# Substitutions in a minibinder against the FluMu tail tube protein

The binder covered a surface of strands and loops on the Mu-like prophage FluMu tail tube protein from Pasteurellaceae. There, a pair of glutamates and an arginine lay beside a hydrophobic patch that extended toward the target's C terminus.

Target sequence: MATQFQGSAIIRLNGKEWPSDNDGTLTPGGKERETVKGSRVYGFSEKPTEAMVECTVFNCAETDVMELQNITNATVEFETDIGQVYLLPGAWTVETGTLSADGKIKLKMASIECKRVQ

Starting binder, 74 residues: SRRIRIYQTLPDYRELFRRLRDRMYGGLMSDEALEWIISVAEIVYRNNPGDPRIRRAARDFIRDVRRFLRRRRQ

Structure prediction before any mutation:
Amino acid sequence: MATQFQGSAIIRLNGKEWPSDNDGTLTPGGKERETVKGSRVYGFSEKPTEAMVECTVFNCAETDVMELQNITNATVEFETDIGQVYLLPGAWTVETGTLSADGKIKLKMASIECKRVQ
Amino acid sequence: SRRIRIYQTLPDYRELFRRLRDRMYGGLMSDEALEWIISVAEIVYRNNPGDPRIRRAARDFIRDVRRFLRRRRQ
């Protein structure tokens, strides 16, 4: 029996699937650590980091890049084709979207946290 | 007016909650995950003070998740 590895993921905004390129990335965030060192290695410090989802969305008549860049309060789902689901609550758009002539919108969303729910 | 915020409407939140319920009733979520989606719905509730229908949908969802958790812990 061969192991099934992930080959794709679906991104949803408040339950609505974004028709997207299969280029989505999830960065769960949490704690970022830096080594504290000088004459010796003494330890580490840590600081919180936000969760992130990046993807390319396909533009259509029902999509509005101006609306996407103004999102400040959405729940983002990142669902793998092997049954894992991650949620990012209260997500906001970090950068203005870039709409190219071939109908692709680059989108970056952030949230204060990400957790796996399935 | 025909202008509404895209992706933050009542149907969108209803679909989100429907999908989460399906996963919950399907036995796919740990107790920790269930506690957390209550927090997610509380965020939806707080962030929509001007829409009583969205707030009711969030409250109903929270109630359903809490009921499911109580039954599972018996």

All structures and outcomes described here came from prediction, and no binding was measured.

In the starting model, binder helix 1 faced target Asn14, Glu77 and Glu79, while helix 2 lay across target Pro89 and Val117. Each mutant was made from the template, meaning the best design up to that point. Substitutions always refer to the binder.

1. A33Q replaced a helix 2 alanine that rested against target Val117. With this substitution, the binder was predicted to grip more loosely than the template. The mutant could not be placed reliably on the target, so its contacts offered no explanation, though a longer side chain may have been hard to accommodate.

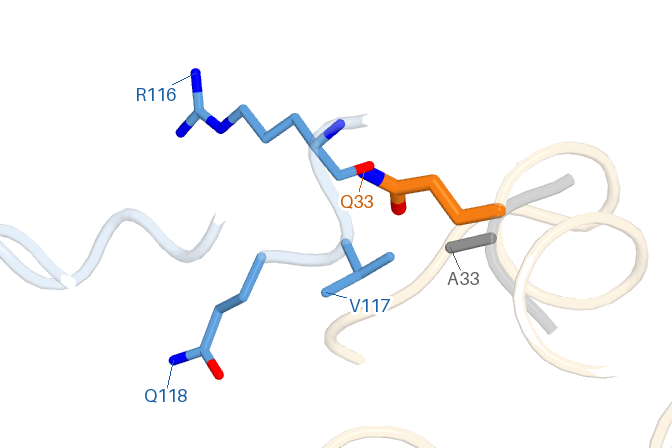
A33Q beside target Arg116, Val117 and Gln118, with the old side chain gray, the new one orange and target residues blue. Throughout, dashed lines are the polar contacts of just the one model drawn; some don't hold up in repeat predictions, and the text doesn't count them.

2. L10A shortened a helix 1 leucine that had no consistent contact with the target. In predicted binding, the advantage went to the mutant, which became the template. Ala10 made no lasting contact either. Binder Arg19 gained a hydrogen bond to the backbone of target Gly15, while other contacts disappeared, including the salt bridge from binder Arg23 to target Glu77. The benefit was presumably indirect.

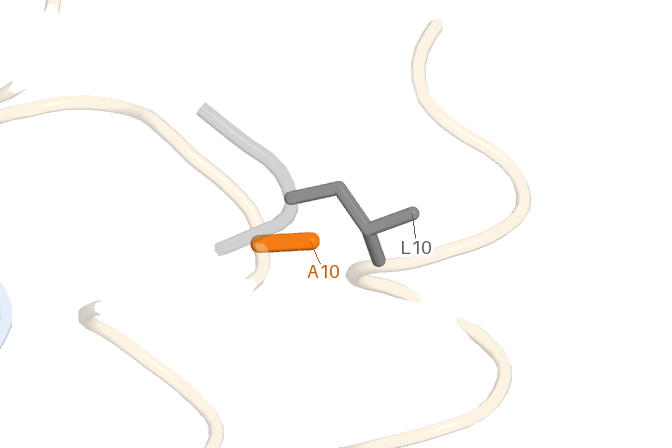
L10A, with no target residue near enough to draw.

3. R3H changed an arginine in the N-terminal loop that lay against target Glu62. For predicted binding, it was inconsequential, and the template was kept. His3 only grazed target Glu67, suggesting that the arginine's contact had contributed little.

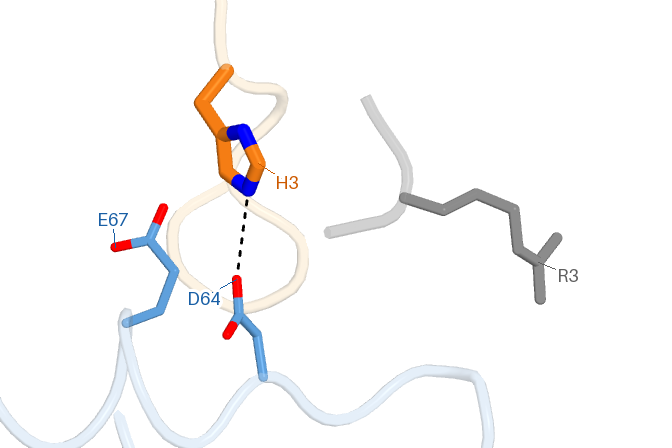
R3H near target Asp64 and Glu67, with the old binder superposed on the new pose.

4. I6R, R23V and V40I came together. Ile6 had brushed target Lys16, and Val40 had rested on target Pro89. Arg23 had formed a salt bridge with target Glu79, packed against target Val85 and Gln118, and hydrogen-bonded to the latter. The modelled grip was looser than the template's. The binder shifted, with Arg6 skimming target Glu62, Ile40 adding target Leu87, and Val23 retaining only target Gln118. Lost reach at position 23 was a plausible cause, but was not isolated.

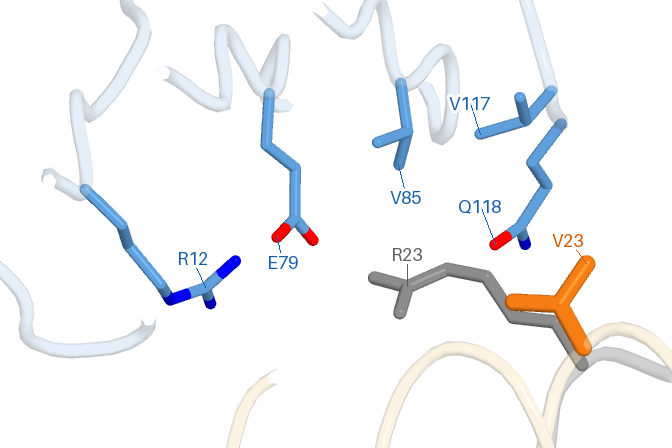
R23V with target Arg12, Glu79, Val85, Val117 and Gln118.

5. F68E put a charge in place of a helix 3 phenylalanine that had no stable target contact. The binding prediction favored the mutant over the template, and it was carried forward. Glu68 also stayed off the interface, but binder Gln8 now met target Thr63, and binder Thr9 met target Glu67 and Leu68. An indirect effect on the N-terminal loop was possible.

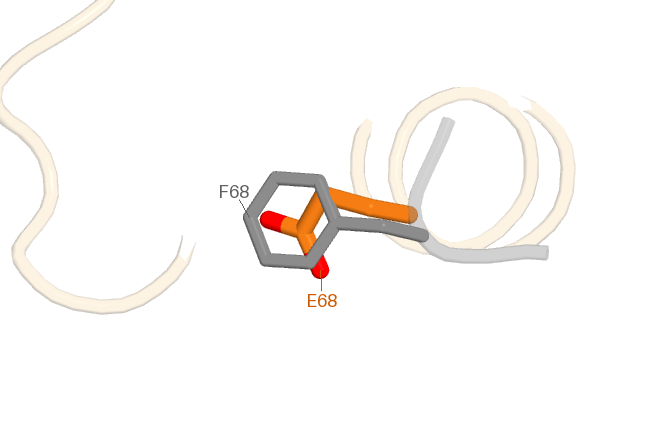
F68E, with no target residue within drawing range.

6. I6Y, E15N and L16Y altered the loop and helix 1. Ile6 had lightly touched target Glu62 and Glu67, Glu15 had grazed target Gly15, and Leu16 had packed against target Thr75 and Glu77. The combination was very harmful to predicted binding and was dropped. No dependable pose emerged. The tyrosines may have crowded the interface, but no single substitution could be blamed.

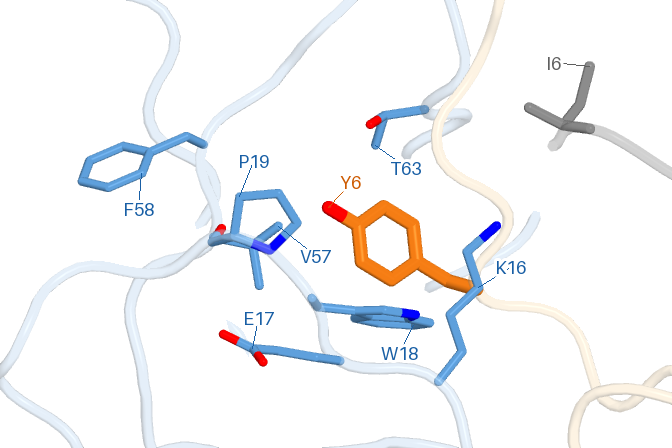
I6Y overlaid on the earlier pose, with target Lys16, Glu17, Trp18, Pro19, Val57, Phe58 and Thr63.

7. L16M exchanged the leucine lying on target Thr75 and Glu77. The mutant was expected to hold about as tightly as the template, which stayed. Met16 kept both contacts, so a flexible hydrophobic side chain of similar size apparently did the same job.

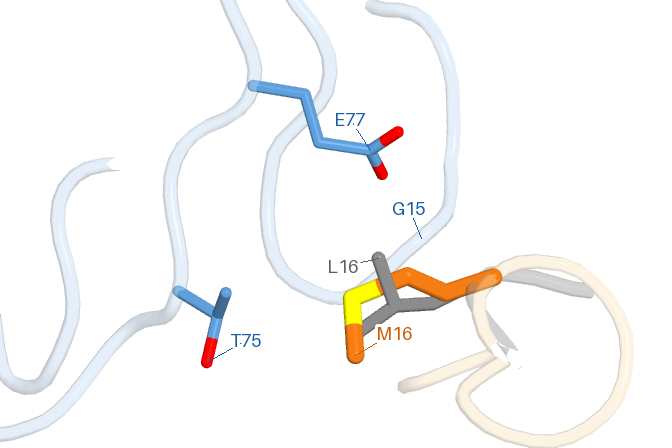
L16M with target Gly15, Thr75 and Glu77.

8. R23P replaced the helix 1 arginine that engaged target Glu79, Val85 and Gln118. In computed binding, the template held a large advantage. The mutant had no reliable placement. Proline lacks both arginine's reach and a backbone amide hydrogen, so it probably sacrificed the contacts and disturbed the helix as well.

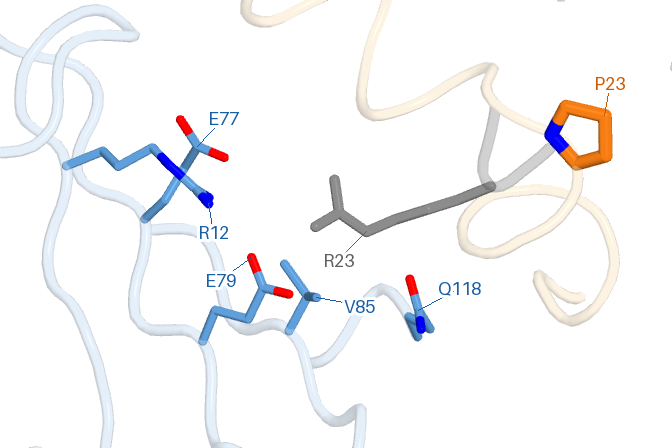
R23P overlaid on the earlier pose, with target Arg12, Glu77, Glu79, Val85 and Gln118.

9. I6N put a polar residue where isoleucine had skimmed target Glu62 and Glu67. It made little difference to predicted binding and was not retained. Asn6 had no persistent partner, implying that those glancing contacts were dispensable.

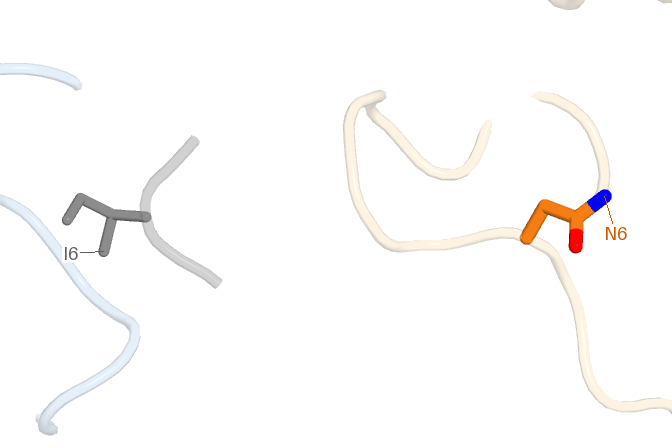
I6N, with the old binder superposed on the new pose and no target residue close enough to show.

10. Q8G, Y13F and S39H were combined. Gln8 had contacted target Trp18, Pro19, Glu62 and Thr63, Tyr13 had packed against and hydrogen-bonded to target Asn14, and Ser39 had lacked a regular partner. The mutant was predicted to grip more tightly and became the template. In a shifted pose, Gly8 grazed target Asn14, Phe13 kept the packing without the hydrogen bond, and His39 hydrogen-bonded to target Glu113. Binder Trp36 and Val40 gained target Cys114 and Leu87, respectively. Helix 2 may have seated better, although the credit belonged to the set.

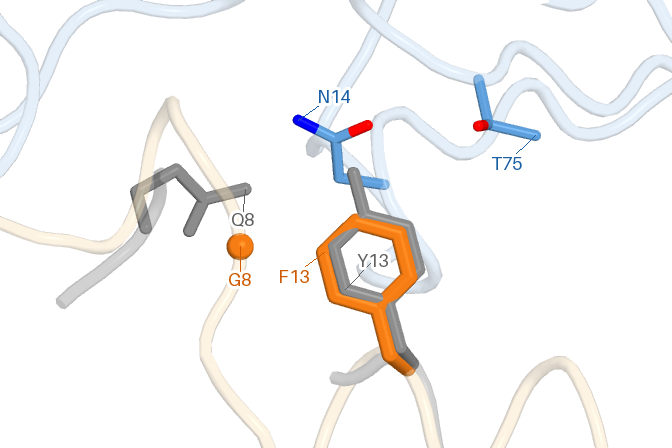
Q8G and Y13F near target Asn14 and Thr75, with the old binder superposed on the new pose.

11. R19Q and R23E changed arginines a helical turn apart. Arg19 had formed a salt bridge with target Glu77, hydrogen-bonded to target Gly15 and lain against target Arg12 despite their like charges. Arg23 had paired with target Glu79. The predicted advantage lay heavily with the template. The binder moved, Gln19 scarcely reached target Glu77, and Glu23 sat close to that same carboxylate. Trading salt bridges for repulsion likely accounted for the loss.

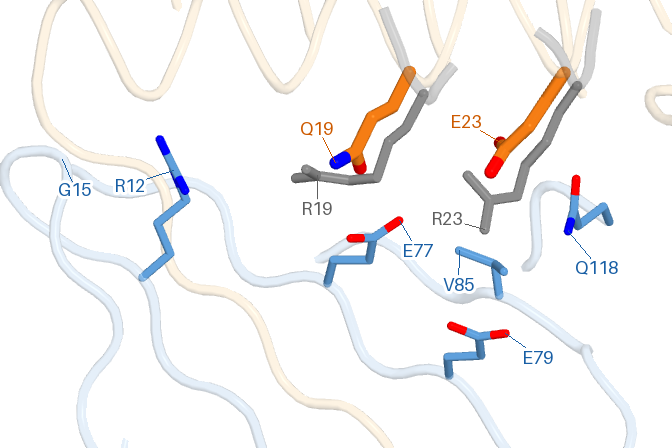
R19Q and R23E with target Arg12, Gly15, Glu77, Glu79, Val85 and Gln118.

12. R23Y placed an aromatic ring where arginine had met target Glu79, Val85 and Gln118. It was essentially neutral for modelled binding, and the template stood. Tyr23 lost the salt bridge and hydrogen bond but still covered target Val85 and Gln118, suggesting that good packing here could suffice without a positive charge.

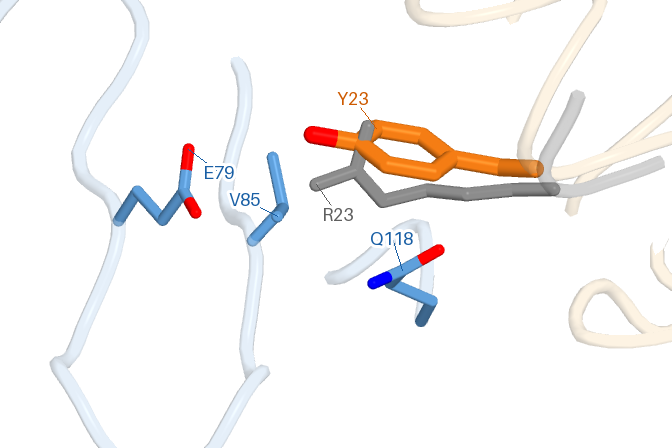
R23Y with target Glu79, Val85 and Gln118.

13. R3K and A33W changed an arginine by then free of lasting target contacts and the alanine on target Val117. The predicted grip became far looser than the template's. Lys3 remained unengaged, while Trp33 spread over target Arg116, Val117 and Gln118. However, binder Ile37 lost target Val117, and binder Arg23 lost its salt bridge. Taken with A33Q, this suggested that bulk at position 33 disrupted neighboring contacts, though R3K was not tested alone.

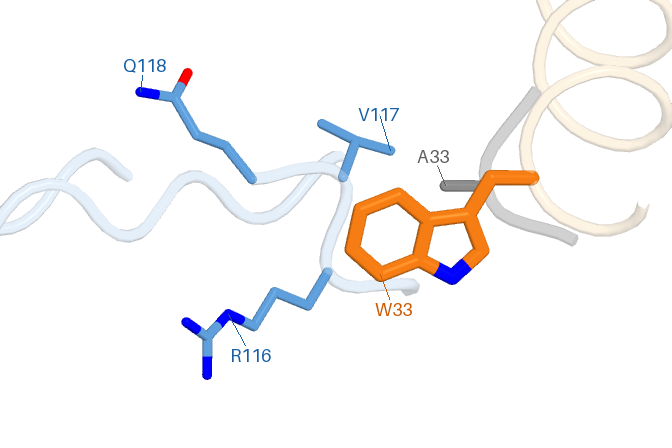
A33W with target Arg116, Val117 and Gln118.

14. R19W replaced the arginine that contacted target Arg12, Gly15 and Glu77. The template won the predicted binding comparison by a wide margin. In a displaced pose, Trp19 lay against target Arg12, Glu77 and Val85, without the salt bridge or the backbone hydrogen bond. Binder Arg23 also lost target Val85. Aromatic packing apparently could not replace the polar interactions at position 19.

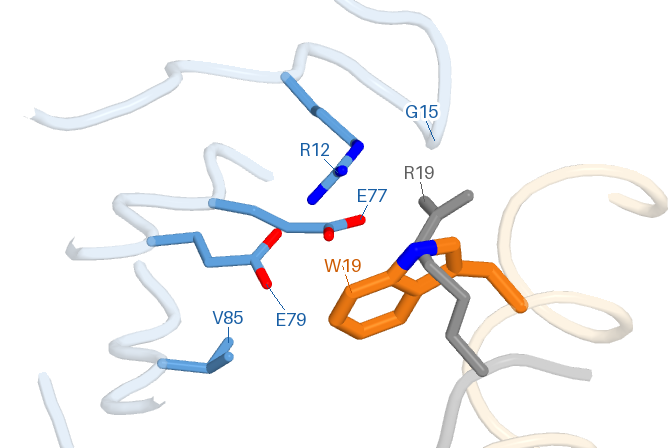
R19W with target Arg12, Gly15, Glu77, Glu79 and Val85.

15. R3S shortened the loop arginine, which had no regular target partner. The effect on predicted binding was negligible, and the template was unchanged. Ser3 found no partner either, consistent with a position that contributed little.

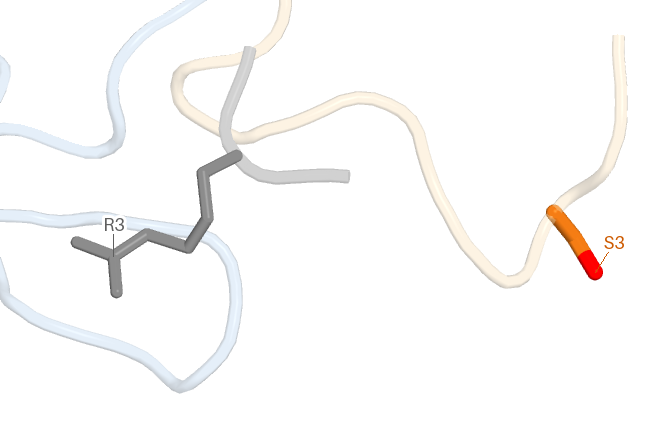
R3S, with the old binder superposed on the new pose and no target residue near enough to draw.

16. R3H and M29L changed that same arginine and a methionine that rested on target Val117 from the loop between helices 1 and 2. The binder was predicted to hold more tightly than the template, and both substitutions were kept. His3 stayed unengaged, whereas Leu29 touched target Val117 and Gln118. Binder Trp36 gained packing with target Leu87 and a hydrogen bond to the backbone of target Lys115. Since R3H alone had been neutral in an earlier template, M29L was the likelier contributor.

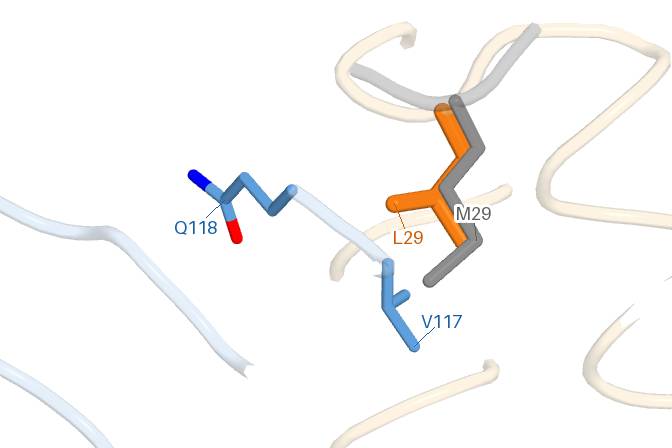
M29L with target Val117 and Gln118.

17. I6H, R19D and R23L replaced the isoleucine then lying against target Glu62 and Glu67 and the arginines paired with target Glu77 and Glu79. Together they severely harmed predicted binding and were discarded. His6 met target Lys16, Asp19 sat near target Glu77, and Leu23 only brushed target Gln118. Lost salt bridges and repulsion between acids were again likely causes.

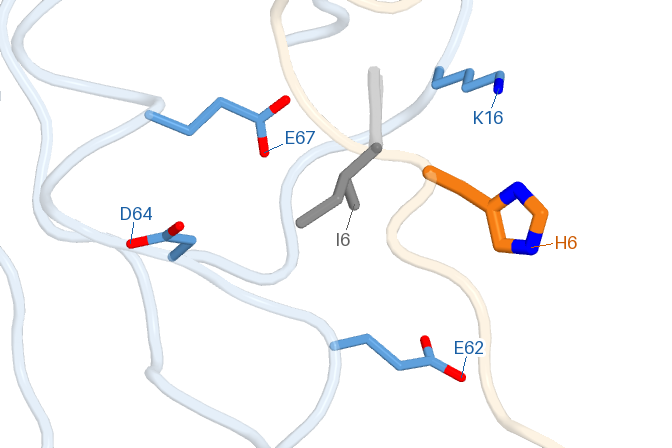
I6H with target Lys16, Glu62, Asp64 and Glu67.

18. R23L and W36D changed the arginine paired with target Glu79 and a helix 2 tryptophan that spanned target Leu87, Pro89, Glu113, Cys114 and Lys115. The pair was detrimental to computed binding, so the template remained. Leu23 hardly reached target Gln118, and Asp36 kept only target Lys115. Losing the broad indole surface probably mattered, but its cost could not be separated from that of R23L.

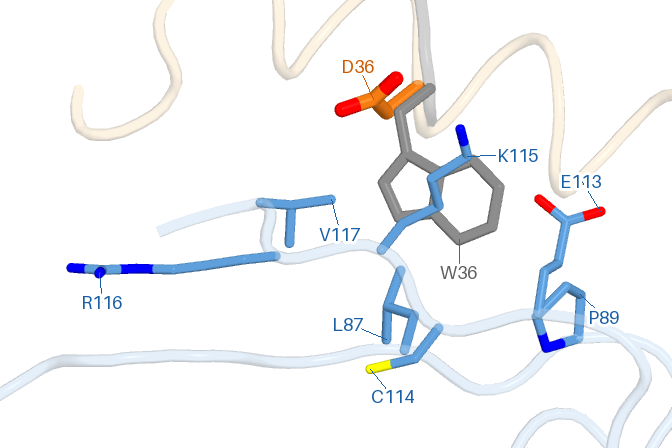
W36D with target Leu87, Pro89 and Glu113 through Val117.

19. R19M, R23M and L28F replaced the arginines facing target Glu77 and Glu79 and a loop leucine on target Gln118. The expected grip was far looser than the template's. The binder shifted, with Met19 just reaching target Glu77, Met23 resting on target Gln118 and Phe28 grazing it. Methionine offered length without charge, which probably suited the acidic pair poorly, although L28F may have contributed.

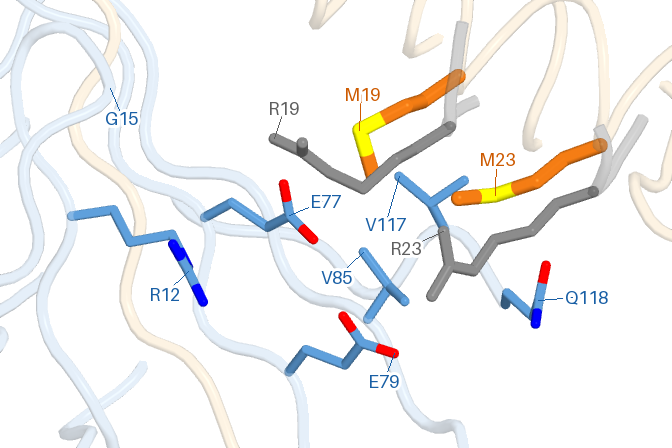
R19M and R23M with target Arg12, Gly15, Glu77, Glu79, Val85, Val117 and Gln118.

The best design was mutant 16, carrying R3H, Q8G, L10A, Y13F, M29L, S39H and F68E. It was predicted to bind far better than the start, and its interface was modelled with confidence.

Final sequence: SRHIRIYGTAPDFRELFRRLRDRMYGGLLSDEALEWIIHVAEIVYRNNPGDPRIRRAARDFIRDVRRELRRRRQ

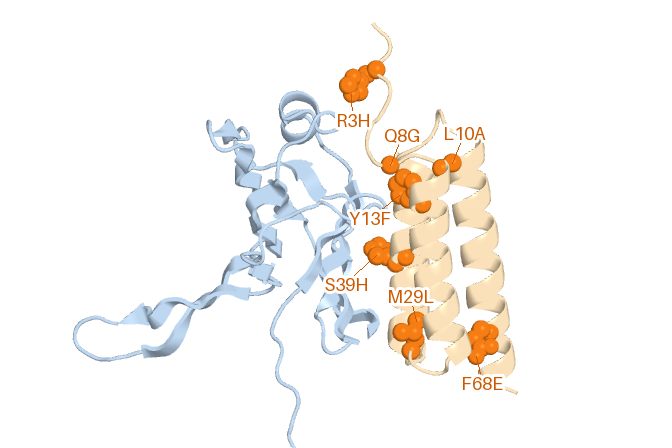
The final complex, with the target pale blue, the binder pale orange and side chains that differ from the start as orange spheres.

On helix 1, the predictions favored arginine at position 19, reaching target Glu77 and the backbone of target Gly15. Position 23 appeared to need a side chain that covered target Val85 and Gln118, as arginine and tyrosine did, while position 16 accepted leucine or methionine.

Around helix 2, they favored a small residue at 33 against target Val117, with leucine at 29 alongside. The best model also spread Trp36 over the target's Leu87, Pro89 and Lys115, supported by aliphatic residues at binder positions 37, 40 and 43 and a hydrogen bond from His39 to target Glu113. Binder positions 3 and 6 tolerated the single substitutions tried, and Ala10 and Glu68 seemed to help from outside the interface.

The predictions argued against bulk at 33, proline at 23 and tryptophan at 19. They also disfavored combinations that removed both interface arginines, brought an acid near target Glu77, or gave up Trp36 together with Arg23.